# Designing a nanobody against a DNA-binding response regulator

The target is a DNA-binding response regulator, possibly just one domain of it: MSNQFILMVEDHYELAATVCEFLEEHGFVIDHARNLDAARNFLKTQPYHLLLLDINLPDGSGYDLCEWLRTDQGKDIPILMLTARDTLDDKLKGFTAGTDDYLVKPFDFNELVMRVKALIKRSLGEVSSSKIQIHDLILDSSTQTVTRAGQAIELPRIQFKLLKILMRNSPKVITKQEIIIELWGDEEPESDALRSHIYNLRKMVDKPFEEKLIHTISGVGLKVAFDAEAH

The starting nanobody, numbered sequentially like the target: EVQLVESGGGLVQAGGFLRLSCELRGSNSRFYPVAWFRQAPGKEREFVAGMIIKGSYAEFVKGRFTISRDNAKSTVYLQMSSLKPEDTAIYFCARQGLVSPDLSESRFDYWGRGTQVTVSS

Predicted starting complex, target first:
């Protein structure tokens, strides 16, 4: 089994040292950054399976690192935030910035390792199922690529997510409301936004090809499937 | 299941030496912050020395006491030297239940029964 690498970002040396020793006993390999600047340098040069990140650091907010990692670096490694209780009101802000879980200080070591293992396991499970194939349509979540009949298909982010929802659930019919929730969550899109994305997705994935894989089931929803009964 | 067992207390003359021991029973105990506190008759319990990785000391014992831990034996020590009659107290070993860099008394959840140290003039 390959080693699992964690970056811990914490300015309190003795807390970081004891956490690192504990996690190393559980088989993890730990690097320690004392500030955001050092953390960015580690993240640019080393792969990690989890980021263990204090919100308050001498050179800024841990939330800024999360946003930088997600947007500027395009990385989706799991993030476990270490937070004091008086910053719990920022949980929604953290989820918007791309954090995956929180641990309130002071904490129990068994809880720490349990959350670390759960986040890494979930992330590895997502990677191991990163490719979805229906007939000659292949979507790869890890490389963010789509091919149809061996031909690369460039999709905007929303249409990539839409296709992934349909393929992941193939051959089930997914309702338009379920798709809207998955794509936009609690935010309501413009009334024709989904229809427009479906049209453009078909234009790229289906229209140039003989076999049509995206199907509208009138009164029910959409599916991606390959069968001789396509209509 | 966490248990702390102190030993090494006793009677000693002023200027003398004593080493207190605290056996830490329970899984993962070596990773949690530990401390020694003391309570003289009629006084409130007070911090003596604590340790996450390195020792921290109350001002009144700096240079005279040393805290250390032996993880192989799951034991914490308080080496006391240049003892004074005002060091006479019951000495308690304590461990945190939740990890905190704050070594104040309220952060310690597990306590030993204490061991008496008496320093005669």
């Amino acid at each position: 089994m390959s080693n699992q690498f964690i970056l811990m970002v914490e300015d309190h040396y003795e807390l970081a040292a004891t956490v690192c020793e504990f996690l190393e006993e559980h088989g993890f390999v730990i690097d320690h950054a004392r500030n955001l600047d050092a953390a960015r340098n580690f993240l640019k040069t080393q792969p990690y399976h989890l980021l263990l990140l204090d919100i308050n650091l001498p050179d800024g907010s841990g939330y800024d690192l999360c946003e930088w990692l997600r947007t500027d670096q395009g990385k989706d490694i799991p993030i476990l935030m270490l937070t004091a209780r008086d910053t719990l009101d920022d949980k929604l802000k953290g989820f918007t910035a791309g954090t995956d879980d929180y641990l309130v200080k002071p904490f129990d070591f068994n809880e720490l390792v349990m959350r670390v293992k759960a986040l890494i396991k979930r992330s590895l499970g997502e990677v191991s199922s990163s490719k979805i194939q229906i007939h000659d349509l292949i979507l790869d979540s890890s490389t963010q690529t789509v091919t149809r009949a061996g031909q690369a298909i460039e999709l905007p982010r929303i249409q990539f997510k839409l296709l992934k929802i349909l393929m992941r659930n193939s051959p089930k019919v997914i309702t338009k409301q379920e798709i809207i929730i998955e794509l936009w969550g609690d935010e309501e899109p413009e009334s024709d936004a989904l229809r427009s994305h479906i049209y453009n997705l078909r234009k790229m994935v289906d229209k140039p090809f003989e076999e049509k894989l995206i199907h509208t089931i009138s009164g029910v929803g959409l599916k991606v499937a390959f069968d001789a009964e396509a209509h | 299941e966490v248990q702390l067992v102190e030993s090494g207390g006793g009677l000693v003359q002023a200027g003398g030496f004593l080493r207190l021991s605290c056996e830490l029973r329970g899984s993962n105990s070596r990773f949690y912050p530990v401390a020694w506190f003391r309570q003289a008759p009629g006084k409130e319990r007070e911090f003596v020395a604590g340790m996450i990785i390195k020792g921290s000391y109350a001002e009144f014992v700096k240079g005279r006491f040393t805290i250390s831990r032996d993880n192989a034996k799951s034991t914490v020590y308080l080496q006391m030297s240049s003892l004074k009659p005002e060091d006479t107290a019951i000495y308690f070993c304590a461990r945190q239940g939740l990890v905190s860099p704050d070594l104040s008394e309220s952060r310690f959840d597990y306590w030993g029964r204490g061991t008496q140290v008496t320093v005669s003039s």

All structures and binding changes here are computational predictions, not experimental observations.

## CDR1 and CDR3 around target F109

Q: What does Y32->F + S100->F do in round 1? Binder Y32 packs on target F109 and hydrogen-bonds to its backbone and to D108, while binder S100 grazes target P106.

A: The modelled interaction gets much weaker, and the starting design remains the incumbent, or best so far. No reliable pose emerges. Losing the tyrosine hydroxyl or adding bulk at 100 could be responsible; this round cannot separate them.

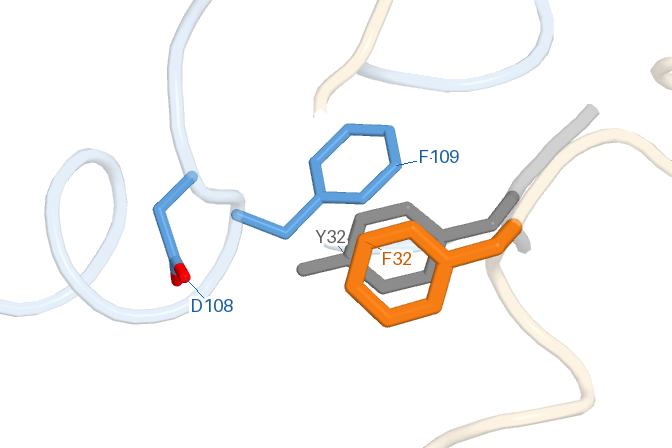
Y32->F near target D108 and F109, with the old side chain gray, the new one orange and target residues blue. Throughout, dashed lines are the polar contacts of just the one model drawn; the text counts only contacts that most of the models share.

Q: Round 2 tries F31->M. Binder F31 lies against target E21, F22, E25 and F109, and its backbone hydrogen-bonds to T18. How does methionine compare?

A: It is far less likely to bind, by the model, and is dropped. With no trustworthy pose to inspect, a plausible inference is that a flexible chain cannot replace a flat ring against the target's phenylalanines.

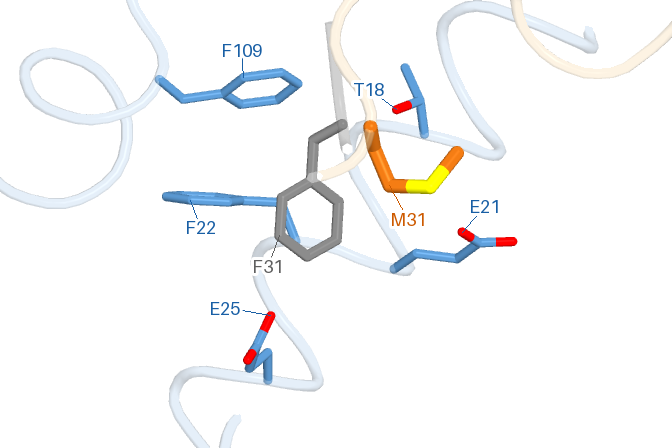
F31->M, laid onto the earlier design's pose, with target T18, E21, F22, E25 and F109.

Q: In CDR3, binder V99 packs on target F107 and F109 and forms a backbone-to-backbone hydrogen bond with F107. What follows from V99->W in round 3?

A: Predicted binding is about unchanged, so valine stays. Tryptophan keeps the backbone bond and F109 contact, and trades packing on F107 for E14 and L15. Elsewhere, binder R30 gains a salt bridge to E21 and F31 packs on T18, but the F31–T18 and I53–E14 hydrogen bonds and I52–T18 packing disappear. Gains and losses may cancel.

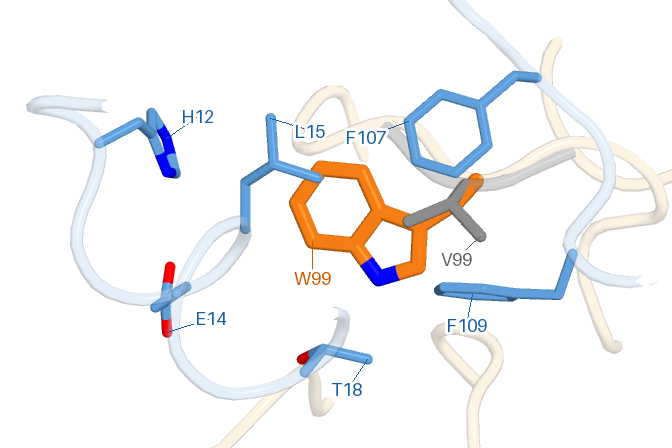
V99->W among target H12, E14, L15, T18, F107 and F109.

Q: Next door, binder L98 rests on the target loop of P106, F107 and D108. How does L98->W fare in round 4?

A: It is predicted to destabilize the complex severely and is discarded. The model cannot place this variant confidently; perhaps the broad, rigid ring crowds the loop.

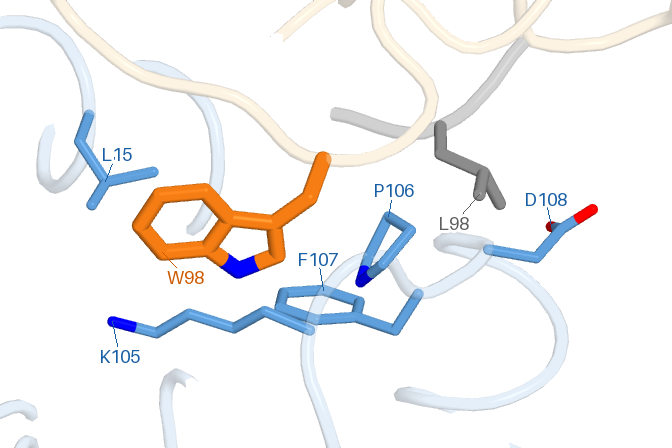
L98->W beside target L15, K105, P106, F107 and D108.

## CDR2 and the target helix

Q: Round 5 makes I53->K. Binder I53 packs on target E14, A17 and T18, with a backbone hydrogen bond to E14. What does lysine do here?

A: The modelled interaction gets stronger, and this design becomes the incumbent. K53 keeps those contacts and adds a salt bridge to target E21. Its hydrocarbon stem probably stands in for isoleucine while its charged tip reaches the acid.

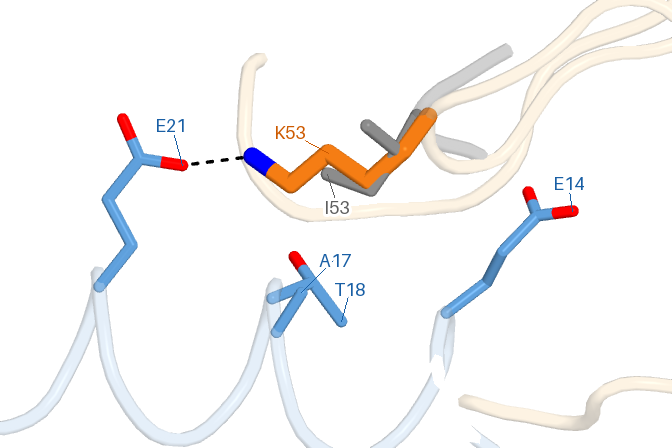
I53->K alongside target E14, A17, T18 and E21.

## The target loop and its neighbors

Q: What happens in round 6, when L98->K replaces the binder leucine lying on target P106, F107 and D108?

A: The replacement is predicted to boost binding and is carried forward. K98 packs on P106 and F107 but not D108, and binder V99 now reaches target L15. No new salt bridge appears, so the contacts explain little. A slender, flexible chain may fit better than leucine or tryptophan, and positive charge may suit the acidic surroundings.

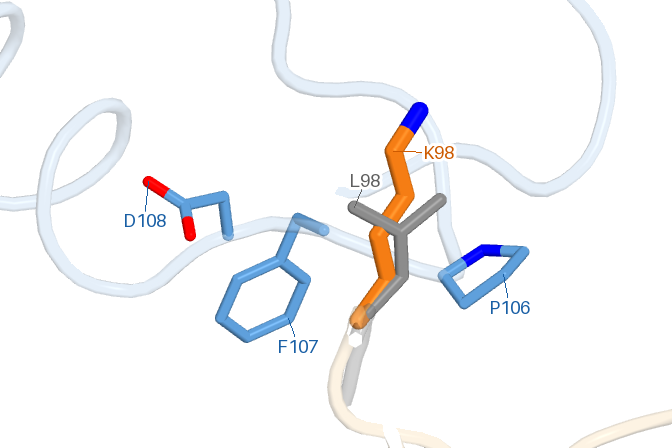
L98->K next to target P106, F107 and D108.

Q: Round 7 tests Y32->F alone. What comes of removing the hydroxyl from the binder tyrosine that hydrogen-bonds to target D108 and the F109 backbone?

A: The variant badly underperforms in silico, so Y32 stays. Again there is no dependable pose. Since only the hydroxyl is removed, its hydrogen bonds look essential, and their loss could also account for round 1.

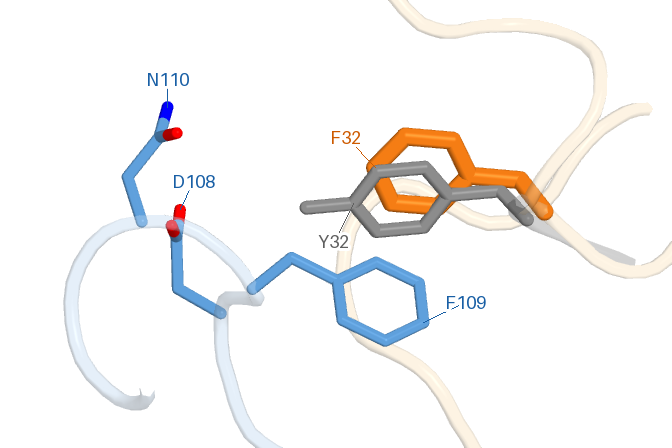
Y32->F with target D108, F109 and N110.

Q: Round 8 combines R30->K + V99->F. Binder R30 forms a salt bridge with target E25, while V99 touches L15, F107 and F109. How does the pair do?

A: It outperforms the incumbent in silico and takes its place. K30 keeps the salt bridge, and F99 retains valine's contacts, including the backbone bond, while adding T18. Binder F31 trades its hydrogen bond to T18 for packing, and I52 loses touch with T18. Phenylalanine may fill this hydrophobic patch better, but neither replacement is tested alone, so neither can claim the gain.

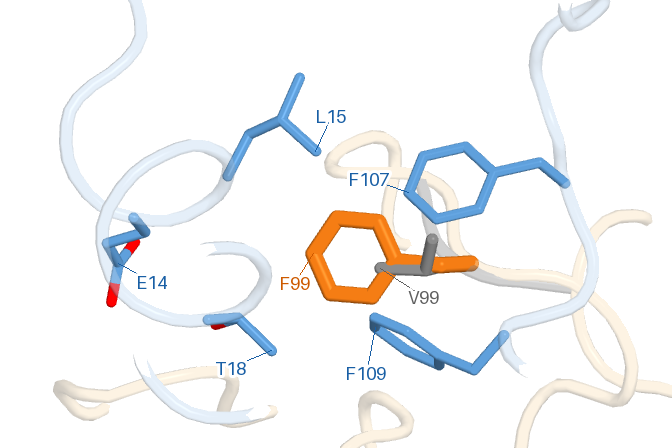
V99->F amid target E14, L15, T18, F107 and F109.

Q: Binder F99 now sits against target L15, T18, F107 and F109. What is the effect of F99->R in round 9?

A: It is predicted to diminish binding sharply, and F99 is kept. No convincing pose is found. Valine, tryptophan and phenylalanine are all accommodated here, which suggests that the patch accepts varied sizes but resists burying a charge.

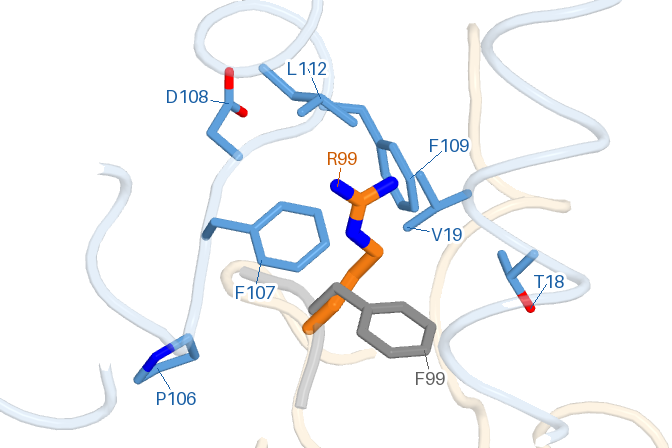
F99->R, laid onto the earlier design's pose, with target T18, V19, P106, F107, D108, F109 and L112.

## Around the binder's loops

Q: Round 10 makes S106->E + R107->L in CDR3. Binder S106 has no steady target contact, and R107 only brushes target P106. What changes?

A: The modelled interaction holds about level, and the pair is not adopted. Neither new residue engages the target consistently, so there was probably little to lose.

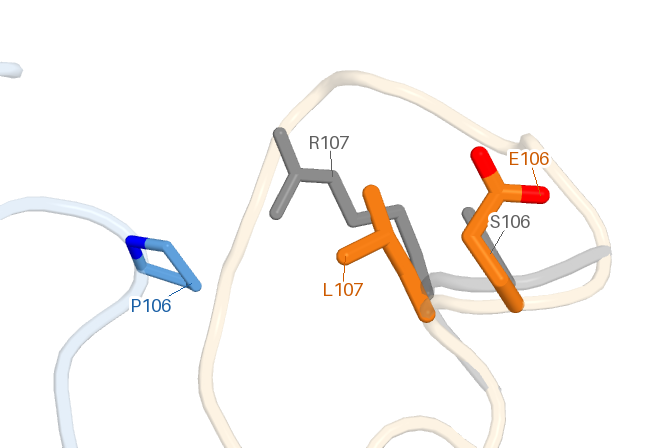
S106->E + R107->L on the binder, with target P106.

Q: Binder V34, in CDR1, makes no lasting contact with the target. What does V34->T do in round 11?

A: It performs much like the incumbent in silico and is set aside. Threonine resembles valine in shape and also stays clear of the target.

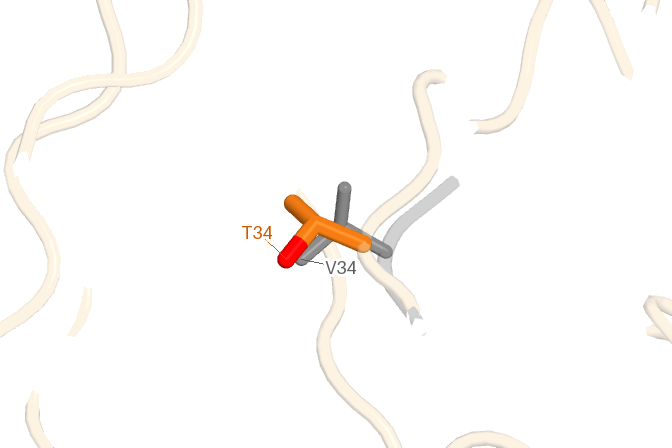
V34->T, with no target residue close enough to draw.

Q: Round 12 tries K53->R in CDR2. The binder lysine packs on target E14, A17 and T18 and pairs with E21. How does arginine compare?

A: It is about as likely to bind, by the model, so lysine remains. R53 keeps the E21 salt bridge, the backbone bond to E14 and the packing, except on T18. Either long, positive side chain seems to serve.

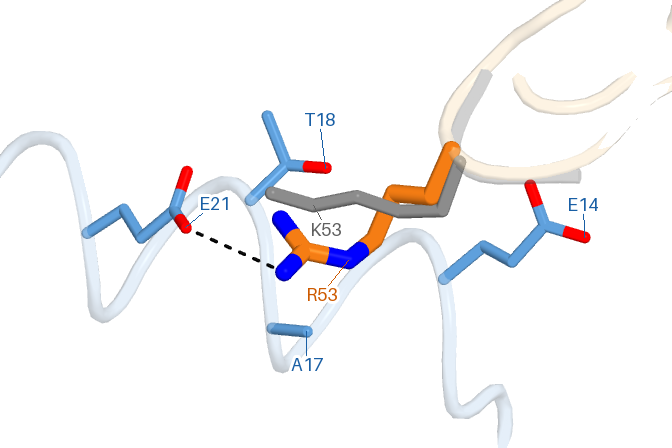
K53->R facing target E14, A17, T18 and E21.

Q: What about V34->T + S56->T in round 13, where neither binder residue steadily touches the target?

A: Predicted stability hardly moves, and the incumbent stands. Neither threonine, in CDR1 or CDR2, finds a partner on the target.

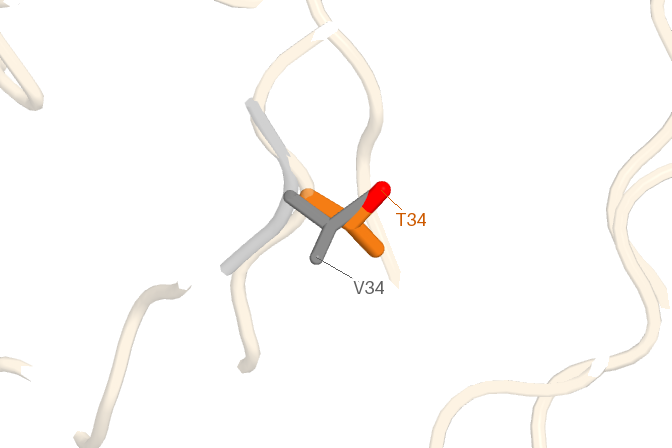
V34->T, without any target residue in drawing range.

Q: Round 14 pairs V34->T + D109->A. Like V34, binder D109 in CDR3 lacks a stable target contact. Does removing its charge matter?

A: The pair leaves predicted binding similar and is not kept. Neither new residue makes a contact, and the charge may be too remote to count.

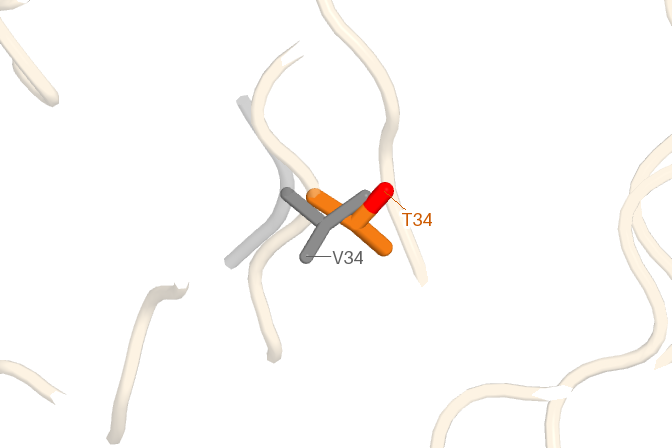
V34->T, with no target residue nearby to show.

Q: In round 15, V34->T + S106->E adds negative charge to the binder, again at positions without steady contacts. What results?

A: The modelled interaction is essentially the same, so the incumbent stays. Neither residue engages the target, which likely explains why the added acid is tolerated.

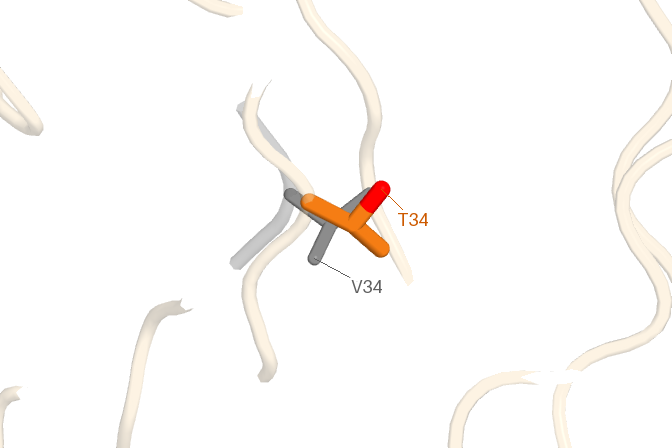
V34->T, too far from the target for any of its residues to appear.

## Position 53 against the helix

Q: Round 16 makes K53->G, removing the binder side chain that lies along target E14, A17 and T18 and bridges to E21. How does glycine fare?

A: It is predicted to destabilize the complex greatly and is rejected. G53 only grazes E14, and neighboring binder K54 loses its backbone hydrogen bond to E14. Isoleucine held this site without a salt bridge, so lost packing and a looser loop probably add to the damage.

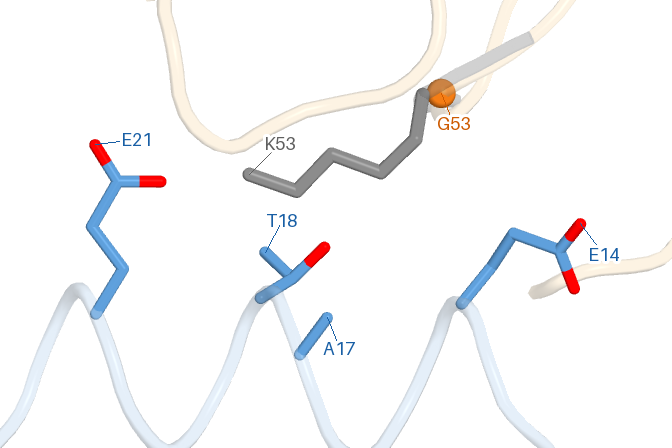
K53->G opposite target E14, A17, T18 and E21.

## What this target wants

The best design is the round 8 incumbent, carrying R30->K + I53->K + L98->K + V99->F. It far outperforms the start in silico, with a confidently predicted interface.

Its sequence is: EVQLVESGGGLVQAGGFLRLSCELRGSNSKFYPVAWFRQAPGKEREFVAGMIKKGSYAEFVKGRFTISRDNAKSTVYLQMSSLKPEDTAIYFCARQGKFSPDLSESRFDYWGRGTQVTVSS

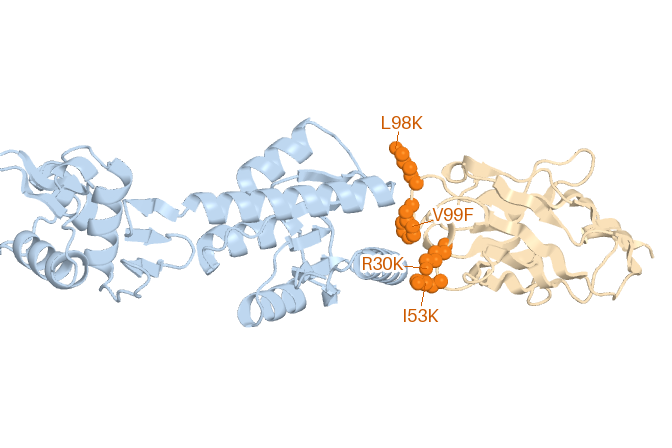
The final complex, with the target pale blue, the binder pale orange and side chains that differ from the start as orange spheres.

The predictions favor a hydrophobic center around target F109. Binder 31 prefers phenylalanine to methionine, and 32 needs tyrosine's hydroxyl for target D108 and the F109 backbone. Position 99 suits a nonpolar residue, phenylalanine in the best design, with its backbone bonded to target F107.

Around that center, they favor long, positive side chains: lysine or arginine at binder 53 for target E21 and at 30 for E25, and lysine at 98 along P106 and F107.

The replacements to avoid, by the model, are methionine at 31, phenylalanine at 32, glycine at 53, tryptophan at 98 and arginine at 99. Those tried at binder 34, 56, 106, 107 and 109 make little predicted difference.